Mutating a minibinder against a ureidoglycine aminohydrolase cupin protein

The target is an (S)-ureidoglycine aminohydrolase cupin domain-containing protein from Alphaproteobacteria.

Target sequence: MSKLKHLRPSDAGEPIVDRPGPEKLLEGNPEFRSWPCRDGGKVHTGIWAATPGLHKVERDETGLEQFYILEGEVELTEEGSQPKRFGAGDLVVIEPNFRGTWRTISTVKKVYFFVEF

Starting binder sequence: SSEELLRRLARAAGLDLSDPQDRELFRRFKRLVENGADSEGFEDLSPAFARAVIRAARRIFRAIRDNPALVRSFTRALRRFARRRLGIDLDDDV

The predicted pose of the binder on its target:
């Protein structure tokens, strides 16, 4: 059993393909793709991608997500706040209890790191 | 197949398996259905995450309500889980 795991973003293999749940989809018909590098338990990391669209993002008190955008452009809007735009090279943290929306402006790819307490 | 059915149920519950949080929820839900409410997969379940599991389960009930055997099996597992892990009696939800 190897203690070293890796994922090459340009050659990551077969993704998990999905879409926002019906109650989370707001605009468009975005397609989501995910390539887990470490999955299961309390810590998850991998690559995630999405085509243009708008969907809700909600985290409860037990989850924190950090991500780094490899390509594409997104707009994150915290409930009650002004939109913020992010693109390739940005490191972003979604804190516990976040409620808001994610707009994929151009097809995005990110390295994510998600922790459950 | 039971795996195919569980994936259909997850989709009906609005899970997005590209999301790691939803994948973990699906993994725990699968263990609940396949191994009963006492499976080790629920040992680390937080109250908040457990409530999310219950909410997802209610959406699944709507998707399977025309299959009495599935409803009975799922109801028993969910009722046991809720009672043991959350102290909640779900008698009125079905």
């Amino acid at each position: 059993m190897s203690k070293l795991k890796h994922l090459r973003p340009s050659d990551a293999g077969e993704p998990i393909v999905d879409r926002p749940g019906p109650e989370k989809l707001l605009e468009g018909n975005p397609e989501f793709r995910s390539w887990p590098c470490r999955d299961g338990g309390k810590v998850h990391t991998g690559i995630w991608a999405a085509t243009p669209g708008l969907h809700k993002v909600e985290r409860d008190e037990t989850g924190l997500e950090q991500f780094y955008i490899l390509e594409g452009e997104v707009e994150l809007t915290e409930e009650g706040s002004q939109p913020k735009r992010f693109g390739a090279g940005d490191l972003v943290v979604i804190e516990p209890n976040f409620r808001g929306t994610w707009r994929t402006i151009s097809t995005v790819k990110k390295v994510y790191f998600f922790v459950e307490f | 197949s039971s795996e195919e059915l569980l994936r259909r149920l997850a989709r009906a519950a609005g899970l997005d398996l590209s999301d790691p949080q939803d994948r973990e929820l699906f993994r725990r839900f699968k263990r609940l259905v396949e191994n009963g409410a006492d499976s080790e997969g629920f040992e680390d379940l937080s109250p908040a995450f457990a409530r999310a599991v219950i909410r997802a389960a209610r959406r699944i009930f709507r998707a399977i309500r025309d299959n009495p055997a599935l409803v009975r099996s799922f109801t028993r597992a969910l009722r046991r889980f809720a009672r043991r892990r959350l102290g909640i009696d779900l008698d009125d939800d079905v």

All structures and changes in binding here are computed predictions, not measurements.

1. The starting binder, our first baseline, receives arginine in place of Asp16 and serine in place of Pro20. Loop residue Asp16 rests against target Arg19 and Phe32, while Pro20, in helix 2, sits on target His44, Tyr112 and Phe114. Set against the baseline, this variant is predicted to be a far weaker binder. No reliable bound structure emerges, but losing proline's rigid ring from that aromatic patch may contribute.

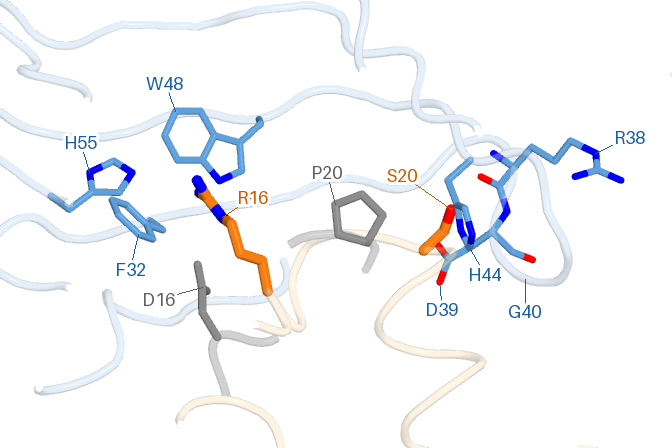
Arginine in place of Asp16 and serine in place of Pro20, overlaid on the earlier pose, with old side chains gray, new ones orange and target residues, including Phe32 and His44, blue. Only one of the repeated predictions is pictured each time, with dashes for its possible hydrogen bonds; the text counts only contacts that most of the models share.

2. The binder takes threonine in place of Asp19, which pairs with target Arg59, and glutamate in place of Arg23. From helix 2, Arg23 touches target Ile16, hydrogen-bonds to Ser34 and Tyr112, and forms a salt bridge with Asp39. With these mutations, modelled binding appears greatly diminished. The complex is uncertain, though glutamate would plausibly repel target Asp39.

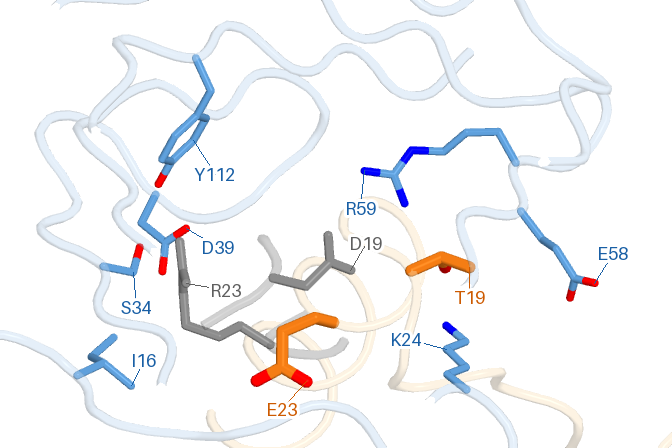
Threonine in place of Asp19 and glutamate in place of Arg23, overlaid near target Asp39 and Arg59.

3. Next come phenylalanine in place of Gly14, a loop residue grazing target Gly21 to Glu23, and lysine in place of binder Arg59, which pairs with target Glu23 from helix 3. Predicted affinity worsens. Without a trustworthy pose, either crowding in the loop or a shorter charged side chain could be responsible.

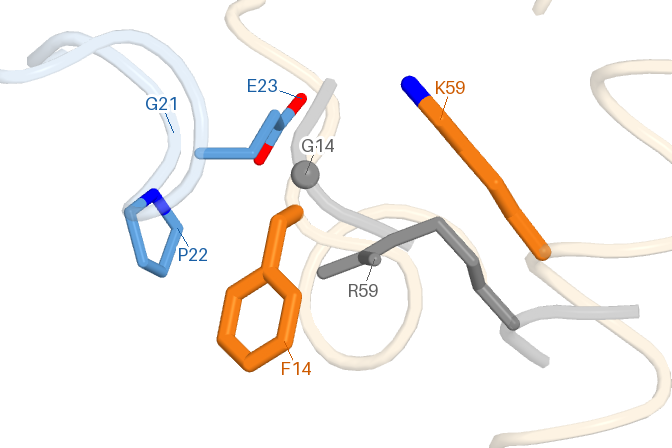
Phenylalanine in place of Gly14 and lysine in place of Arg59, with target Gly21, Pro22 and Glu23.

4. Two binder loops change, with phenylalanine in place of Leu15 and aspartate in place of Ser46. The originals only brush target Asp18 and Thr62, respectively. The variant is predicted to be a roughly equivalent binder, and the baseline stays. Phe15 remains peripheral, Asp46 makes no lasting contact, and Arg23 loses its hydrogen bond to target Ser34, apparently at little cost.

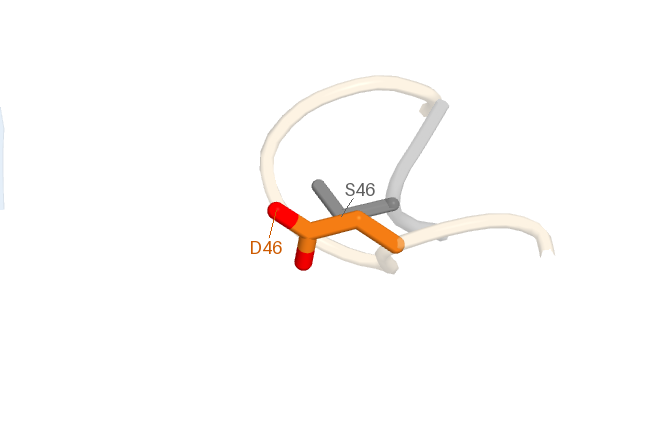
Aspartate in place of Ser46, with no target residue near enough to draw.

5. This round puts aspartate in place of Gln21, which lies against target Phe114, and glutamate in place of binder Arg59, the partner of target Glu23. In their presence, computed binding appears sharply diminished. No dependable pose results. Turning a salt bridge into repulsion is a likely cost, though the two effects cannot be separated.

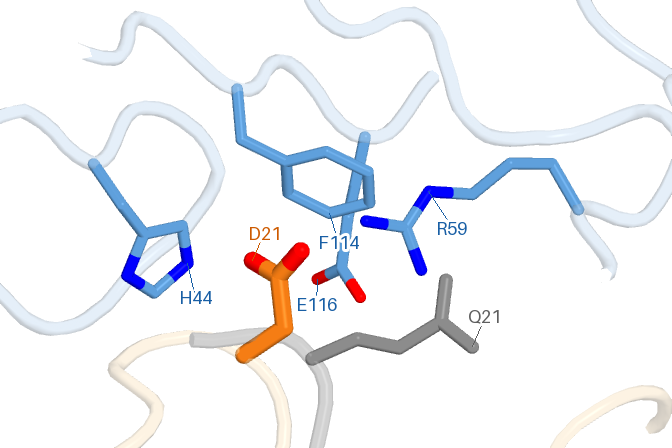
Aspartate in place of Gln21, overlaid near target Arg59, Phe114 and Glu116.

6. The binder's first loop gets glutamate in place of Asp16, near target Asp18, and valine in place of Ser18. That serine touches target Phe32 and hydrogen-bonds to target Trp48 and, through its backbone, Ser34. Expected affinity falls. The pose is unresolved, but valine lacks serine's hydroxyl, and glutamate keeps a negative charge near an acidic neighbour.

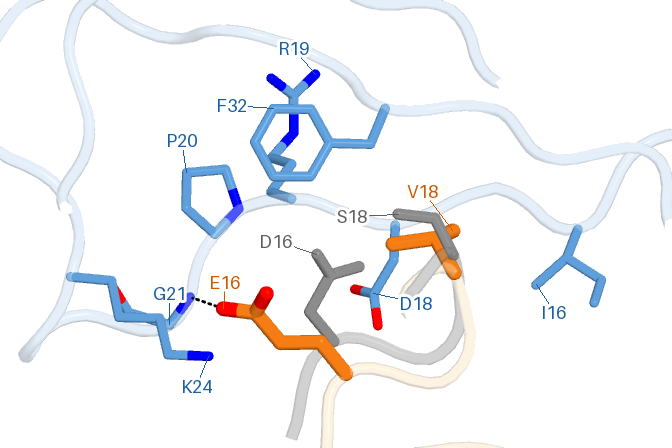
Glutamate in place of Asp16 and valine in place of Ser18, with target Asp18 and Phe32.

7. Here the binder has phenylalanine in place of Leu17, whose backbone bonds to target Asp18, and leucine in place of Pro20 on the aromatic patch. Compared with the baseline, it is modelled as a much weaker binder. Its placement is unclear, though the larger side chains may disturb the turn into helix 2.

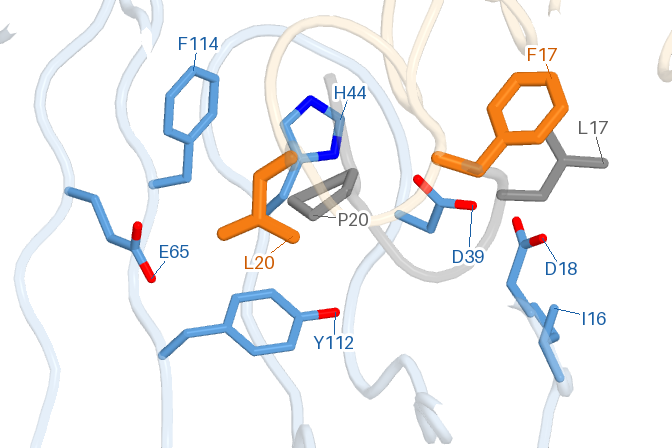
Phenylalanine in place of Leu17 and leucine in place of Pro20, with target Asp18, Tyr112 and Phe114.

8. Isoleucine in place of Ser18 and glutamate in place of Arg23 alter both binder residues that bond to target Ser34. With this pair, predicted binding appears severely diminished. No convincing complex forms. As in round 2, an acid facing target Asp39 is a reasonable suspect.

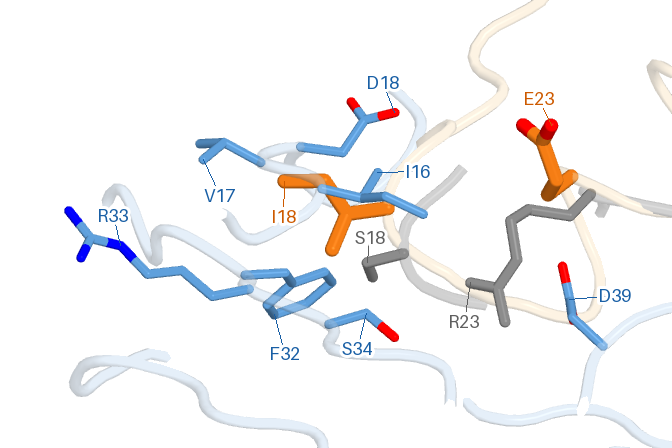
Isoleucine in place of Ser18 and glutamate in place of Arg23, overlaid near target Phe32, Ser34 and Asp39.

9. The mutations are tyrosine in place of Ser18, beside target Trp48, and asparagine in place of Glu24, which leans on target His44 from helix 2. Computed affinity worsens. The binder cannot be placed with confidence, but tyrosine may be too bulky for serine's niche.

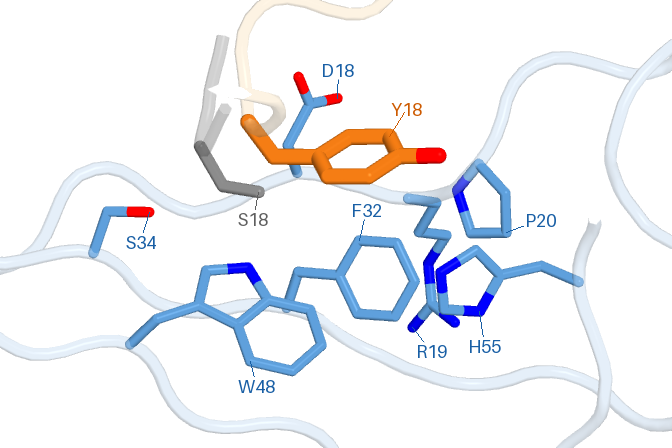
Tyrosine in place of Ser18, with target Phe32, Ser34 and Trp48.

10. Tyrosine in place of Leu17 accompanies histidine in place of Arg23, changing the partners of target Asp18 and Asp39. This variant is expected to be a far weaker binder than the baseline. Its contacts are unknown, but histidine, shorter and mostly neutral, probably cannot reproduce arginine's network.

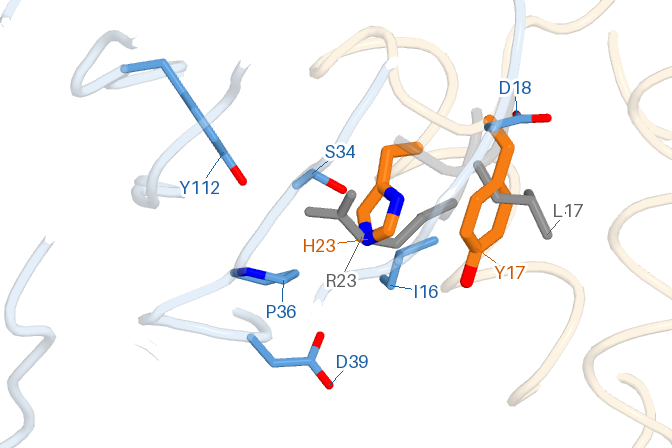
Tyrosine in place of Leu17 and histidine in place of Arg23, with target Asp18, Ser34 and Asp39.

11. Helix 2 receives valine in place of Gln21, on target Phe114, and lysine in place of Arg27, paired with target Asp39. In their presence, modelled binding appears essentially unaffected, and neither is kept. Both contacts survive, which may explain the tolerance. Binder Arg51 gains a salt bridge to target Glu61, while Pro20 comes off target Phe114.

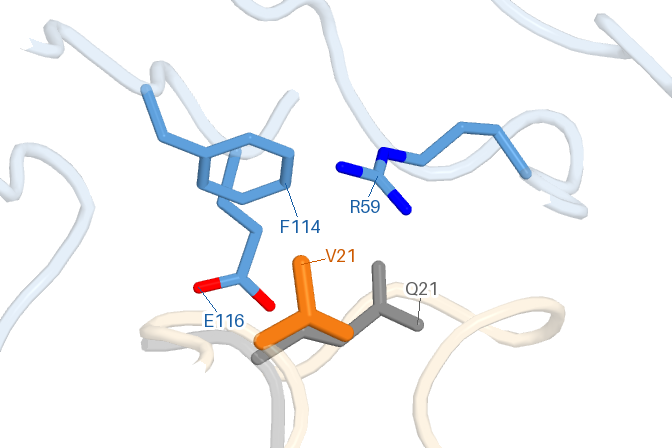
Valine in place of Gln21, with target Arg59, Phe114 and Glu116.

12. Helix 3 takes glutamine in place of both Phe49, which skims target Glu116, and Arg58, which has no regular partner. Predicted affinity improves, and this becomes the baseline. Gln49 lies against target Glu116 and hydrogen-bonds to the backbone of target Phe117. Binder Arg11 also bonds to the backbone of target Val17, and Ala48 meets target Glu61. Gln58 stays unengaged, so Gln49's polar amide offers the likelier explanation, although it is not tested alone.

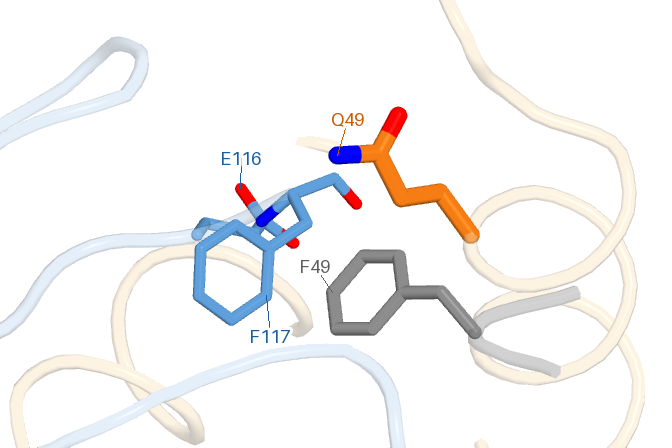
Glutamine in place of Phe49, with target Glu116 and Phe117.

13. Now there is isoleucine in place of Glu24, which touches target His44 close to acidic Glu116, and aspartate in place of Ser39, a binder loop residue without lasting contacts. Set against the baseline, the variant is predicted to be a stronger binder, and both mutations carry forward. Ile24 nestles against target His44, Phe114 and Glu116, plausibly trading repulsion for nonpolar packing. Binder Gln21 shifts its hydrogen bonds to the backbone of target Glu58 and Asp60, while Pro20 leaves target His44.

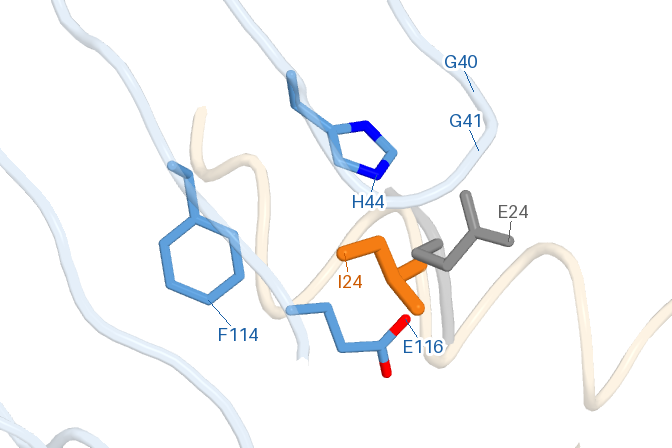
Isoleucine in place of Glu24, with target His44, Phe114 and Glu116.

14. Aspartate in place of Arg23 and proline in place of Arg51 change binder residues paired with target Asp39 and Glu61, respectively. With both present, computed binding appears greatly diminished. There is no credible pose to inspect, but aspartate could repel target Asp39 and proline could distort helix 3.

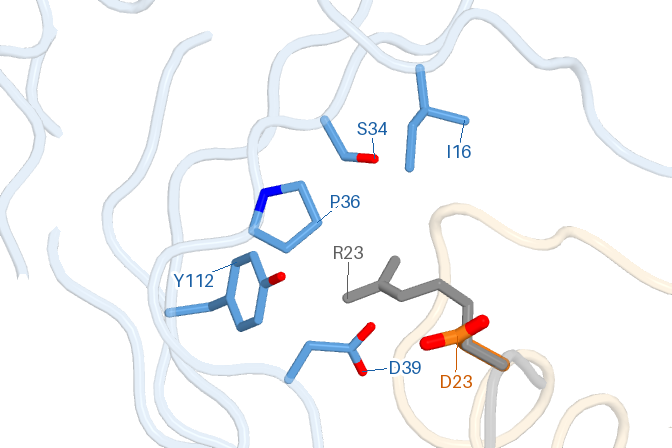
Aspartate in place of Arg23, with target Ser34, Asp39 and Tyr112.

15. Helix 3 gets histidine in place of Ala48, which contacts target Glu61, and leucine in place of Ala52, which grazes target Asp60 and Thr62. Expected affinity drops steeply. His48 only brushes target Asp60, and Leu52 finds no stable partner. Binder Gln49 loses its packing against target Glu116, and Arg55 its salt bridges to target Asp60 and Glu61, suggesting that added bulk displaces the helix.

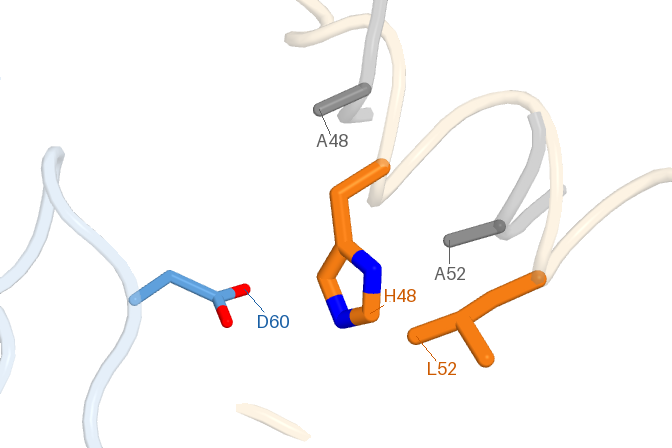
Histidine in place of Ala48 and leucine in place of Ala52, with target Asp60.

16. The binder receives threonine in place of Ser46, lightly touching target Phe117, and isoleucine in place of Phe61, a helix 3 residue off the interface. The variant is modelled as a stronger binder and becomes the baseline. Thr46 still just grazes target Phe117 and Ile61 remains unengaged, so the contacts do not explain the gain.

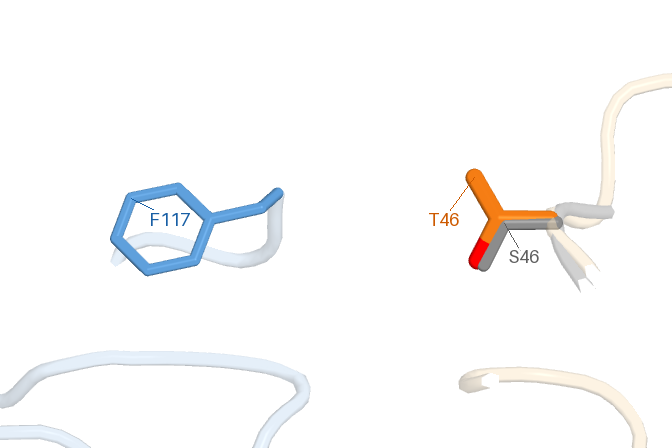
Threonine in place of Ser46, with target Phe117.

17. Alanine in place of Asp19 and valine in place of Arg55 change the binder's charged partners for target Arg59 and for target Asp60 and Glu61. In their presence, predicted binding appears about the same, and the baseline stays. Neither new residue holds a contact, and binder Gln21 loses its bonds to the target backbone, while Pro20 regains target His44. These salt bridges seem dispensable, perhaps because water competes for the charges.

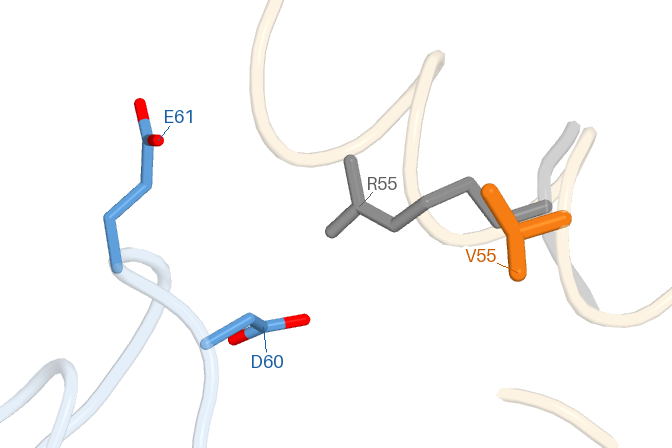
Valine in place of Arg55, with target Asp60 and Glu61.

18. This round puts aspartate in place of Ser18, bonded to target Ser34 and Trp48, and alanine in place of Ile24, seated on target His44, Phe114 and Glu116. Computed affinity worsens greatly. The new aspartate keeps the hydrogen bonds but sits near the target's own Asp18, Ala24 scarcely reaches the surface, and binder Gln49 slips off target Glu116. Repulsion and lost packing probably outweigh new loop contacts with target Gly21 and Lys24.

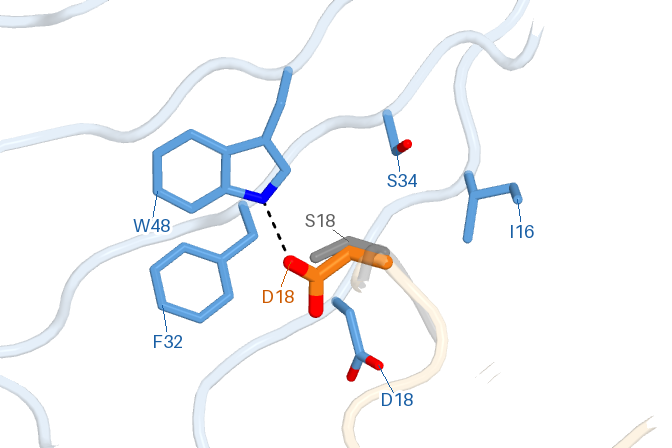
Aspartate in place of Ser18, with target Asp18, Phe32, Ser34 and Trp48.

The best design overall comes from round 16 and is predicted to bind far better than the start. It carries Ile24, Asp39, Thr46, Gln49, Gln58 and Ile61.

Final binder sequence: SSEELLRRLARAAGLDLSDPQDRILFRRFKRLVENGADDEGFEDLTPAQARAVIRAAQRIIRAIRDNPALVRSFTRALRRFARRRLGIDLDDDV

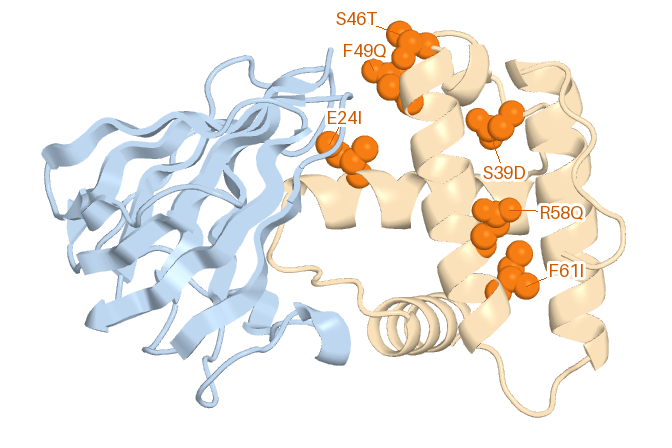
The final complex, with the target pale blue, the binder pale orange and side chains that differ from the start as orange spheres.

The predictions favor a binder anchored by its first loop and helix 2, although paired mutations leave each position's role an inference. They favor a small, neutral hydrogen-bonding residue at binder position 18, proline at 20 against target Tyr112 and Phe114, and arginine at 23 reaching target Asp39. A substantial nonpolar side chain suits binder position 24, while 21 tolerates valine and 27 lysine.

Along helix 3, they favor small residues at 48 and 52, a polar amide at 49 to meet the backbone of target Phe117, and arginine at 59 opposite target Glu23. The salt bridges from binder positions 19 and 55 look optional. The models argue against new acids at binder positions 18, 23 and 59, extra bulk at 18, 20, 48 and 52, and proline within helix 3.